The starting design was a helical minibinder of 66 residues, set against an ASCH domain-containing protein from the Terrabacteria group.

Target sequence: MSAAPLPEGDWIRGISVQQPHATCIVTGAKGIENRPRPWSWRGWMLLHAGQRIDRPALRVPLIARTIRGRELTTGAVIGIARLVDCHRDPEGSEPCTPWAQVGTWHLVLQDVQELPLPVPAAGQLGPWKPTEGLLERVFQQLPAFRP

Starting binder sequence: MSLREFMKEKFGKDWVKAGAELLEMISAEADKKELKAYFRSKGLSDKDYELFAEKFQEYQTTKNMN

Predicted starting complex, target first:
């Protein structure tokens, strides 16, 4: 059976996330990413850990427990995931997950795979187009994703 | 031991950079001799290269298990 055809153009994007949140995602524990505005794009994402660390987050017990014993790589793509949905919890309702921040839009992530070899890359705001070189370094580790 | 843990053990603080350099060499179709020379340049052995190659292939293979 041949591989599925490569989707035209826009099937994969980079997304930059501050540490420690990026590590929480690649462990599989954190299934959403909090954003101030909704996203309409869906597809595969290269999870890029940004240069800055959200230092107050290091004190949050859930986060601290999740990242225990793990290096917080910065400035690199550390994994992939599939962005399958974007929603915001109704006002006054319970958060959809302990990882949800009240009043934010939640990018729902599935099929998370951590890269064993982080790939250095610069980040950008919003979903961004990866270079061919970046994609090649990822596909070398995850050949099943090669279109 | 995972490929990620292996890299941290063998390359220490430079493990991300080393991984990036190895991926670059693989993309440039570096042969086994060249990759072994890279390991030696970092003070590592041919056995260390063989373990890297085994774990890299193992990760690629297990990626498709479901």

The binder's first, second and fourth helices lay across a target loop running from Gln113 to Pro120 and the neighbouring helix bearing Arg137, Gln140 and Gln141. Binder residues Leu3, Met7, Leu23 and Phe56 gathered around the target's Leu117, while Arg4 and Glu24 formed salt bridges with the target's Glu114 and Arg137.

All structures and binding changes here came from computational predictions of the interface, and none was measured. Each design was built from, and compared with, the best one so far, called the parent.

## Design 1: Lys8

The first change was Lys8 to Arg, in the binder's first helix, where the lysine only grazed the target's Glu71. It was predicted to be neutral, and the parent stayed. Arginine did settle against Glu71 in a salt bridge, but an exposed charge pair may earn little when water serves both partners nearly as well.

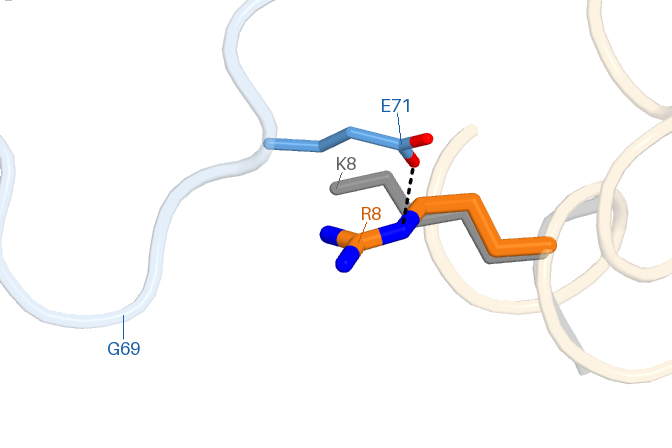
Lys8 to Arg near the target's Gly69 and Glu71, with the old side chain in gray, the new one in orange and target residues in blue. These views use one predicted model apiece and draw its polar contacts as dashes; the description keeps to bonds found in a majority of the models.

## Design 2: Ser27

In the second helix, the binder's Ser27 hydrogen-bonded to the target's Gln140. With Ser27 to Asp, predicted binding was weaker, so serine stayed. The aspartate formed a salt bridge with the target's Arg137 but also sat close to its Glu136. Repulsion between the acids probably outweighed the new attraction.

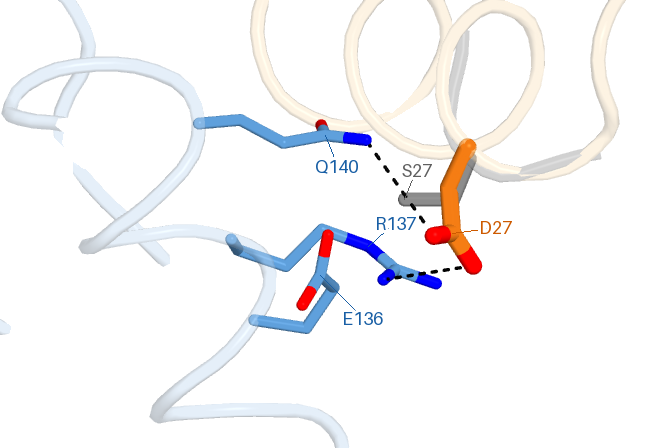
Ser27 to Asp beside the target's Glu136, Arg137 and Gln140.

## Design 3: Leu23 and Gln60

This design combined Leu23 to Ile with Gln60 to Val. Leu23 had rested against the target's Leu117, Arg137, Gln140 and Gln141, while Gln60, in the fourth helix, touched its Pro143 and hydrogen-bonded to the backbone of Gln140.

The modelled interaction got weaker, and both changes were dropped. Isoleucine no longer reached Gln140, and valine, although it met Gln141 and Pro143, could not make the hydrogen bond. The binder's Ser27 and Phe56 lost Gln140 too. A looser hold on that residue may explain the result, though the blame could not be divided.

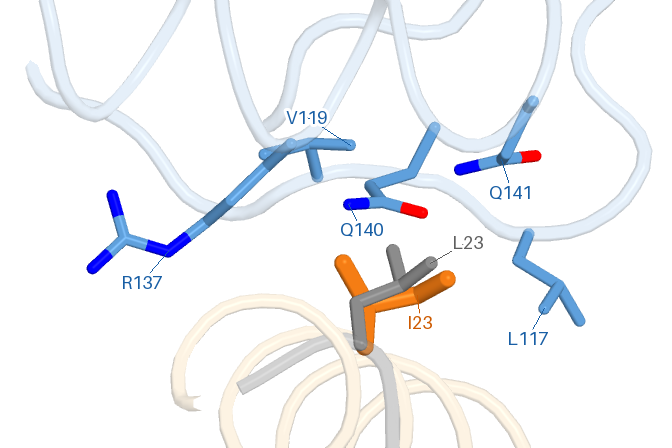
Leu23 to Ile among the target's Leu117, Val119, Arg137, Gln140 and Gln141.

## Design 4: Phe52 and Phe56

Phe52 to Ala and Phe56 to Tyr came together in the binder's fourth helix. Phe52 had just brushed the target's Leu117, whereas Phe56 lay against Leu117, Gln140 and Gln141.

The result was expected to be a weaker binder and was set aside. Tyrosine gained a hydrogen bond to the Gln140 backbone, but neither new residue held Leu117. Uncovering that hydrophobic side chain plausibly cost more than the bond repaid.

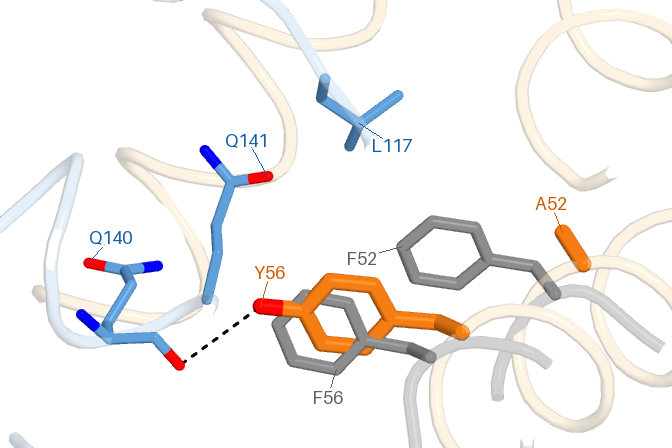
Phe56 to Tyr and Phe52 to Ala, with the target's Leu117, Gln140 and Gln141.

## Design 5: Leu3

Near the start of the binder, Leu3 covered the target's Pro116 and Leu117. Leu3 to Gln was predicted to be deleterious, so leucine remained. Glutamine kept Pro116 but let go of Leu117, probably because a polar amide is a poor partner for such a greasy surface.

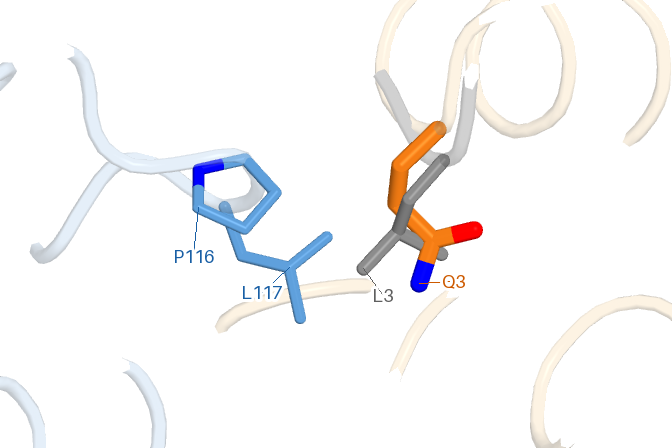
Leu3 to Gln next to the target's Pro116 and Leu117.

## Design 6: Gln60

Next came Gln60 to Arg, replacing the residue that touched the target's Pro143 and bonded to its Gln140 backbone. Predicted binding was stronger, and this design became the parent. Arginine preserved both interactions and also lay along Gln140 and Gln141. Its long side chain, tipped with hydrogen-bond donors, seemed well suited to covering the end of the target helix, where backbone carbonyls tend to be exposed.

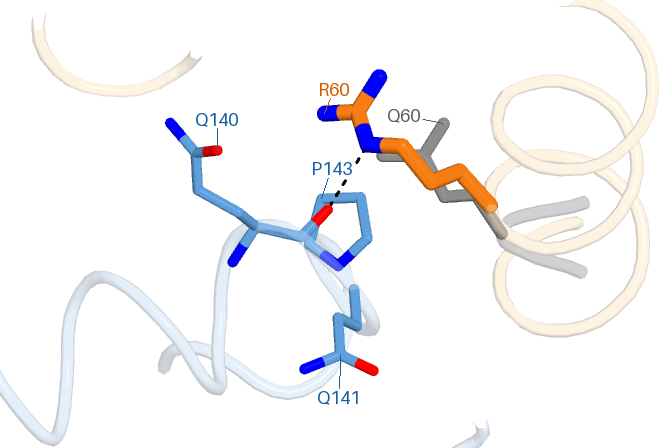
Gln60 to Arg with the target's Gln140, Gln141 and Pro143.

## Design 7: Trp15 and Tyr59

Here Trp15 to Asn accompanied Tyr59 to Gln. The binder's Trp15 had leaned on the target's Glu71 and Pro118. Tyr59 had touched Pro116, Gln141 and Leu142, and hydrogen-bonded to Gln113 and the Glu114 backbone.

The modelled interaction got much weaker, and the parent stood. Asparagine hardly reached Glu71, and glutamine retained only Pro116. Smaller polar residues apparently could not replace the broad surfaces of these rings, though the share of each was unclear.

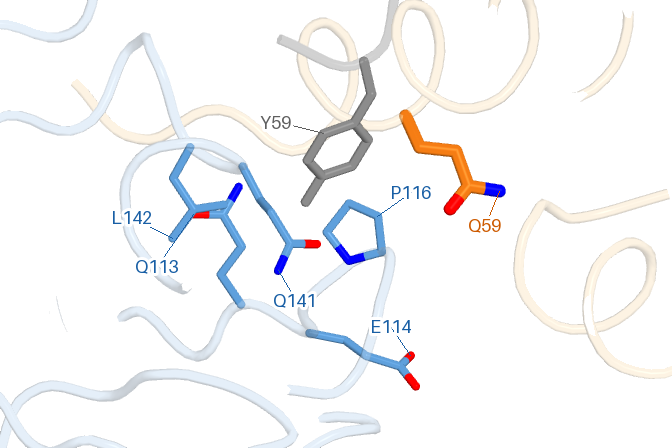
Tyr59 to Gln amid the target's Gln113, Glu114, Pro116, Gln141 and Leu142.

## Design 8: Leu3 and Leu23

Leu3 to Phe was paired with Leu23 to Ala. Both binder leucines had touched the target's Leu117, with Leu3 also meeting Pro116, and Leu23 meeting Arg137 and Gln141.

This was expected to be a far weaker binder and was discarded. No reliable binding arrangement emerged, so there were no new contacts to interpret. Crowding at position 3 or a cavity at position 23 were possibilities only.

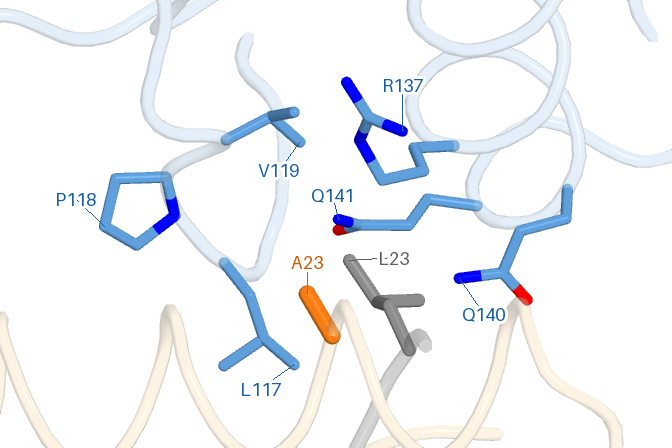
Leu23 to Ala, with the target's Leu117, Pro118, Val119, Arg137, Gln140 and Gln141.

## Design 9: Glu5

Glu5 to Gln removed a charge from a first-helix residue that had no lasting contact with the target. Predicted binding was essentially unchanged, and the parent was kept. Glutamine made no lasting contact either, which likely explained the indifference.

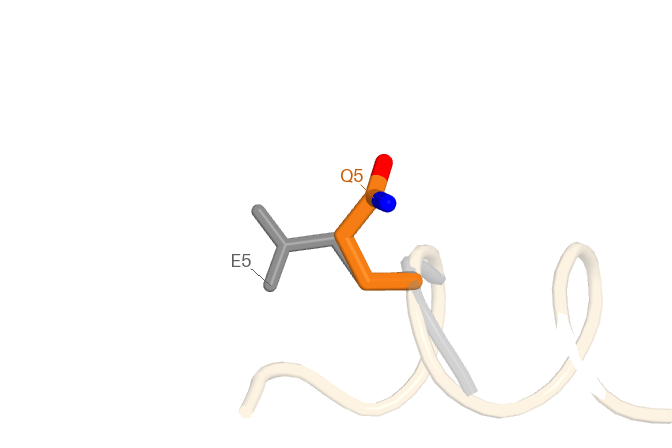
Glu5 to Gln, with no target residue near enough to be drawn.

## Design 10: Leu23 and Tyr59

Leu23 to Tyr went in with Tyr59 to Phe. The leucine had nestled among the target's Leu117, Arg137 and Gln141, and the tyrosine had bonded to Gln113 and Glu114 while touching Pro116, Gln141 and Leu142.

The pair was predicted to be strongly deleterious, and neither was retained. The binder's placement was too uncertain to read contacts from. Tyrosine might have been too bulky at position 23, and phenylalanine lacked the bonding hydroxyl at 59, but neither explanation was isolated.

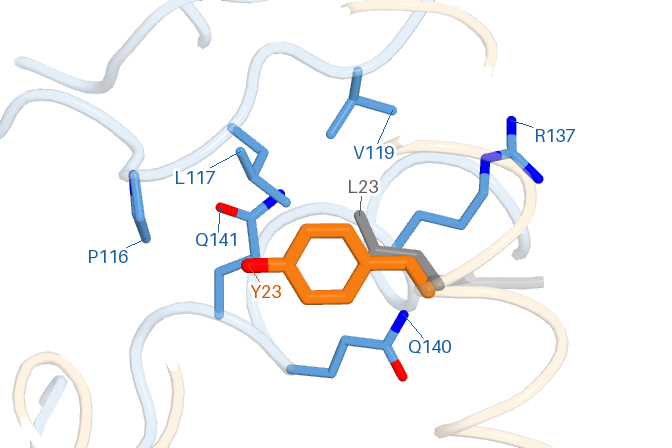
Leu23 to Tyr, with the target's Pro116, Leu117, Val119, Arg137, Gln140 and Gln141.

## Design 11: Ile26 and Arg60

The changes here were Ile26 to Met and Arg60 to Glu. Ile26 had only skimmed the target's Gln140, while Arg60 bonded to its backbone and lay along Gln140, Gln141 and Pro143.

Predicted binding was much weaker, so the parent stayed. Methionine remained as marginal as isoleucine, but glutamate kept only Pro143. Suspicion therefore fell on position 60, since a carboxylate cannot donate a hydrogen bond to a backbone carbonyl.

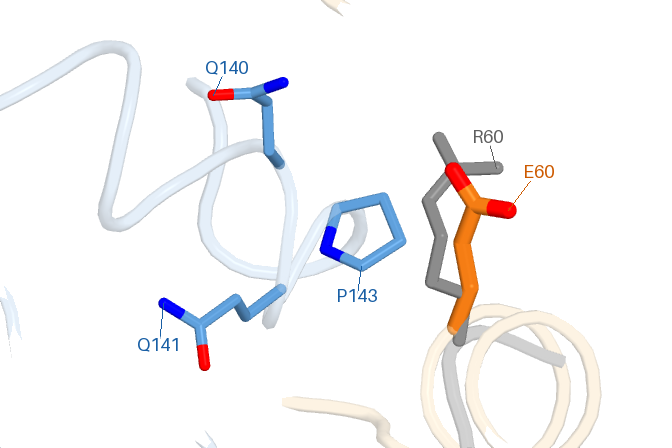
Arg60 to Glu beside the target's Gln140, Gln141 and Pro143.

## Design 12: Ser27

Ser27 to Val replaced the binder serine that hydrogen-bonded to the target's Gln140. The modelled interaction got stronger, making this the new parent. Valine gave up that bond and rested against the target's Glu136. Unlike the earlier aspartate, it offered nonpolar contact without bringing a negative charge, which may have been worth more than an exposed hydrogen bond.

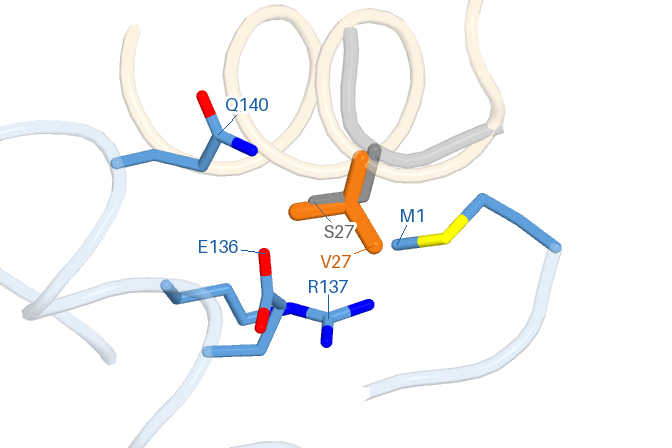
Ser27 to Val with the target's Met1, Glu136, Arg137 and Gln140.

## Design 13: Glu24 and Lys63

Glu24 to Asp, in the second helix, was joined by Lys63 to His, in the binder's tail. In the parent, Glu24 was only loosely in touch with the target's Arg137, as was Lys63 with its Gln113.

Together they were predicted to be beneficial, and both were carried forward. Aspartate formed a salt bridge with Arg137, histidine settled against Gln113, and the binder's Arg60 gained a further hydrogen bond to Gln140. Shorter, less flexible side chains may have held their partners more steadily, but neither change could be credited alone.

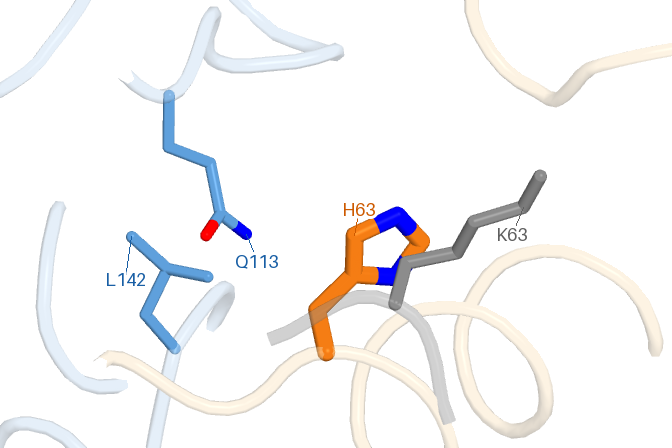
Lys63 to His near the target's Gln113 and Leu142.

## Design 14: Leu3

Leu3 to Val shortened the side chain covering the target's Pro116 and Leu117. The change was predicted to be neutral, and leucine was kept. Valine still touched both, and the binder's Phe52 now reached Leu117, although Phe56 and Arg60 loosened their hold on Gln140. Taken with the glutamine result, this suggested that nonpolar character mattered more here than exact length.

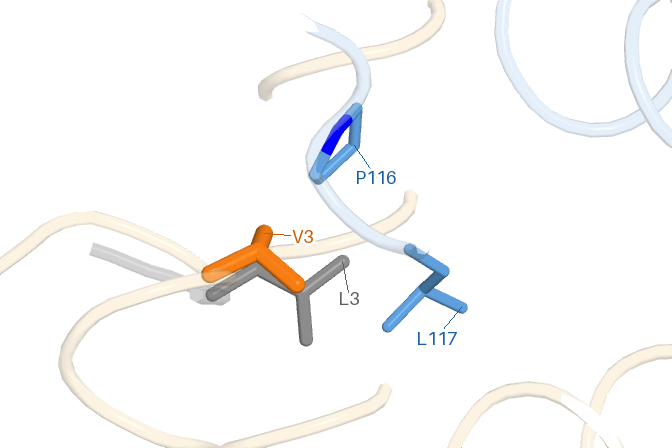
Leu3 to Val against the target's Pro116 and Leu117.

## Design 15: Tyr59

Tyr59 to Ala removed the ring that touched the target's Pro116, Gln141 and Leu142 and bonded to its Gln113 and Glu114. This design was expected to be a weaker binder, so tyrosine remained. Alanine reached only Pro116. The tyrosine's value probably lay in spanning the target's loop and helix, combining a broad surface with hydrogen bonds.

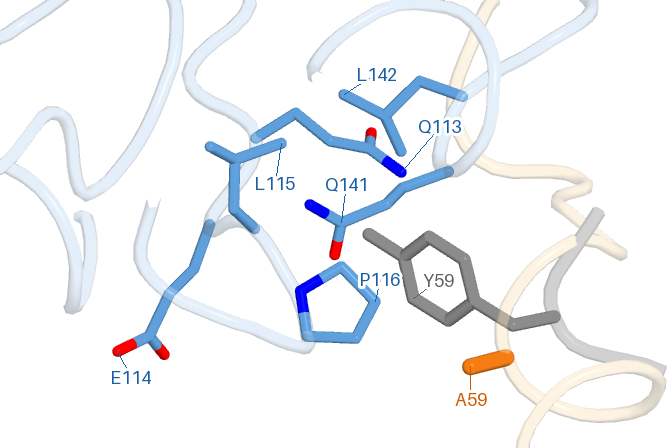
Tyr59 to Ala, with the target's Gln113, Glu114, Leu115, Pro116, Gln141 and Leu142.

## Design 16: Phe56

The binder's Phe56 sat against the target's Leu117, Gln140 and Gln141. After Phe56 to Met, the modelled interaction stayed about the same, and the parent was retained. Methionine lost Gln140 but, unlike the tyrosine in design 4, still covered Leu117. A sizeable hydrophobic side chain seemed sufficient, even without a ring.

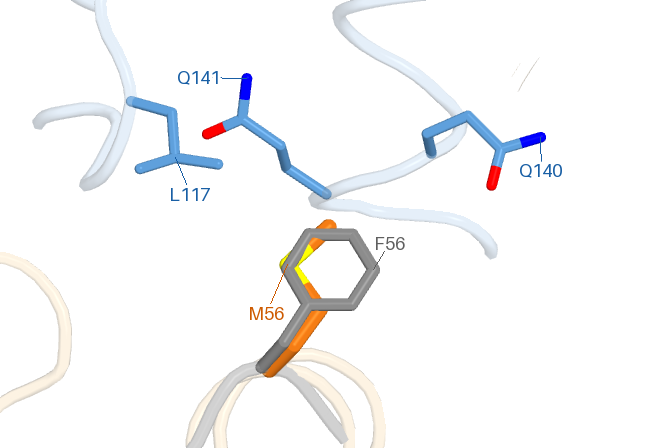
Phe56 to Met among the target's Leu117, Gln140 and Gln141.

## Design 17: Arg60

Arg60 to Met replaced a residue that now hydrogen-bonded to the target's Gln140, including its backbone, and touched Gln141 and Pro143. Predicted binding was far weaker, and arginine stayed. Methionine held only Pro143, and the binder's Tyr59 lost its bond to Gln113. Length alone was apparently not enough without hydrogen-bond donors.

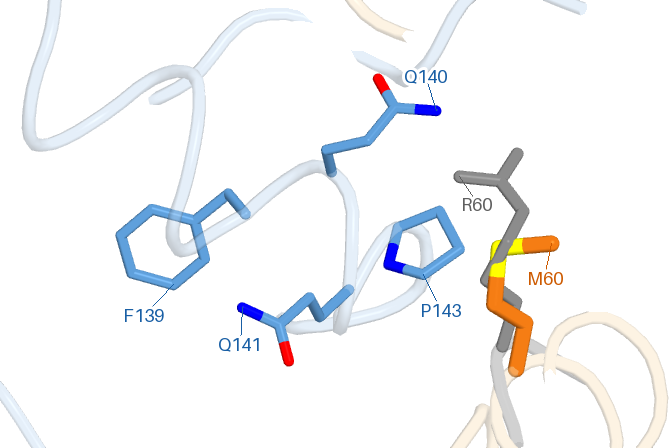
Arg60 to Met with the target's Phe139, Gln140, Gln141 and Pro143.

## What the predictions favored

The best design overall was design 13, which carried Glu24 to Asp, Ser27 to Val, Gln60 to Arg and Lys63 to His. Its interface was modelled with confidence, and its predicted binding was much stronger than that of the starting design.

Final binder sequence: MSLREFMKEKFGKDWVKAGAELLDMIVAEADKKELKAYFRSKGLSDKDYELFAEKFQEYRTTHNMN

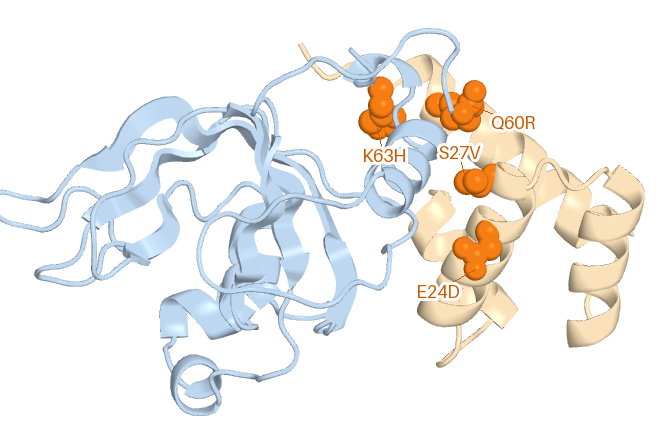
The final complex, with the target in pale blue, the binder in pale orange and side chains that differ from the start as orange spheres.

The predictions favored hydrophobic cover around the target's Pro116 and Leu117, with Leu or Val at binder position 3 and Phe or Met at 56. Leu23 and Trp15 looked worth keeping, although they were only ever changed alongside other residues.

Around that patch, the predictions favored Tyr59 bridging the target's loop and helix, and a long hydrogen-bond donor, Arg60, at the Gln140 backbone. They preferred uncharged Val27 beside the target's Glu136 and, as a pair, Asp24 facing Arg137 and His63 against Gln113.

The things to avoid were polar residues over Leu117, an acid beside Glu136, a small side chain at 59, and a residue at 60 that could not donate a hydrogen bond.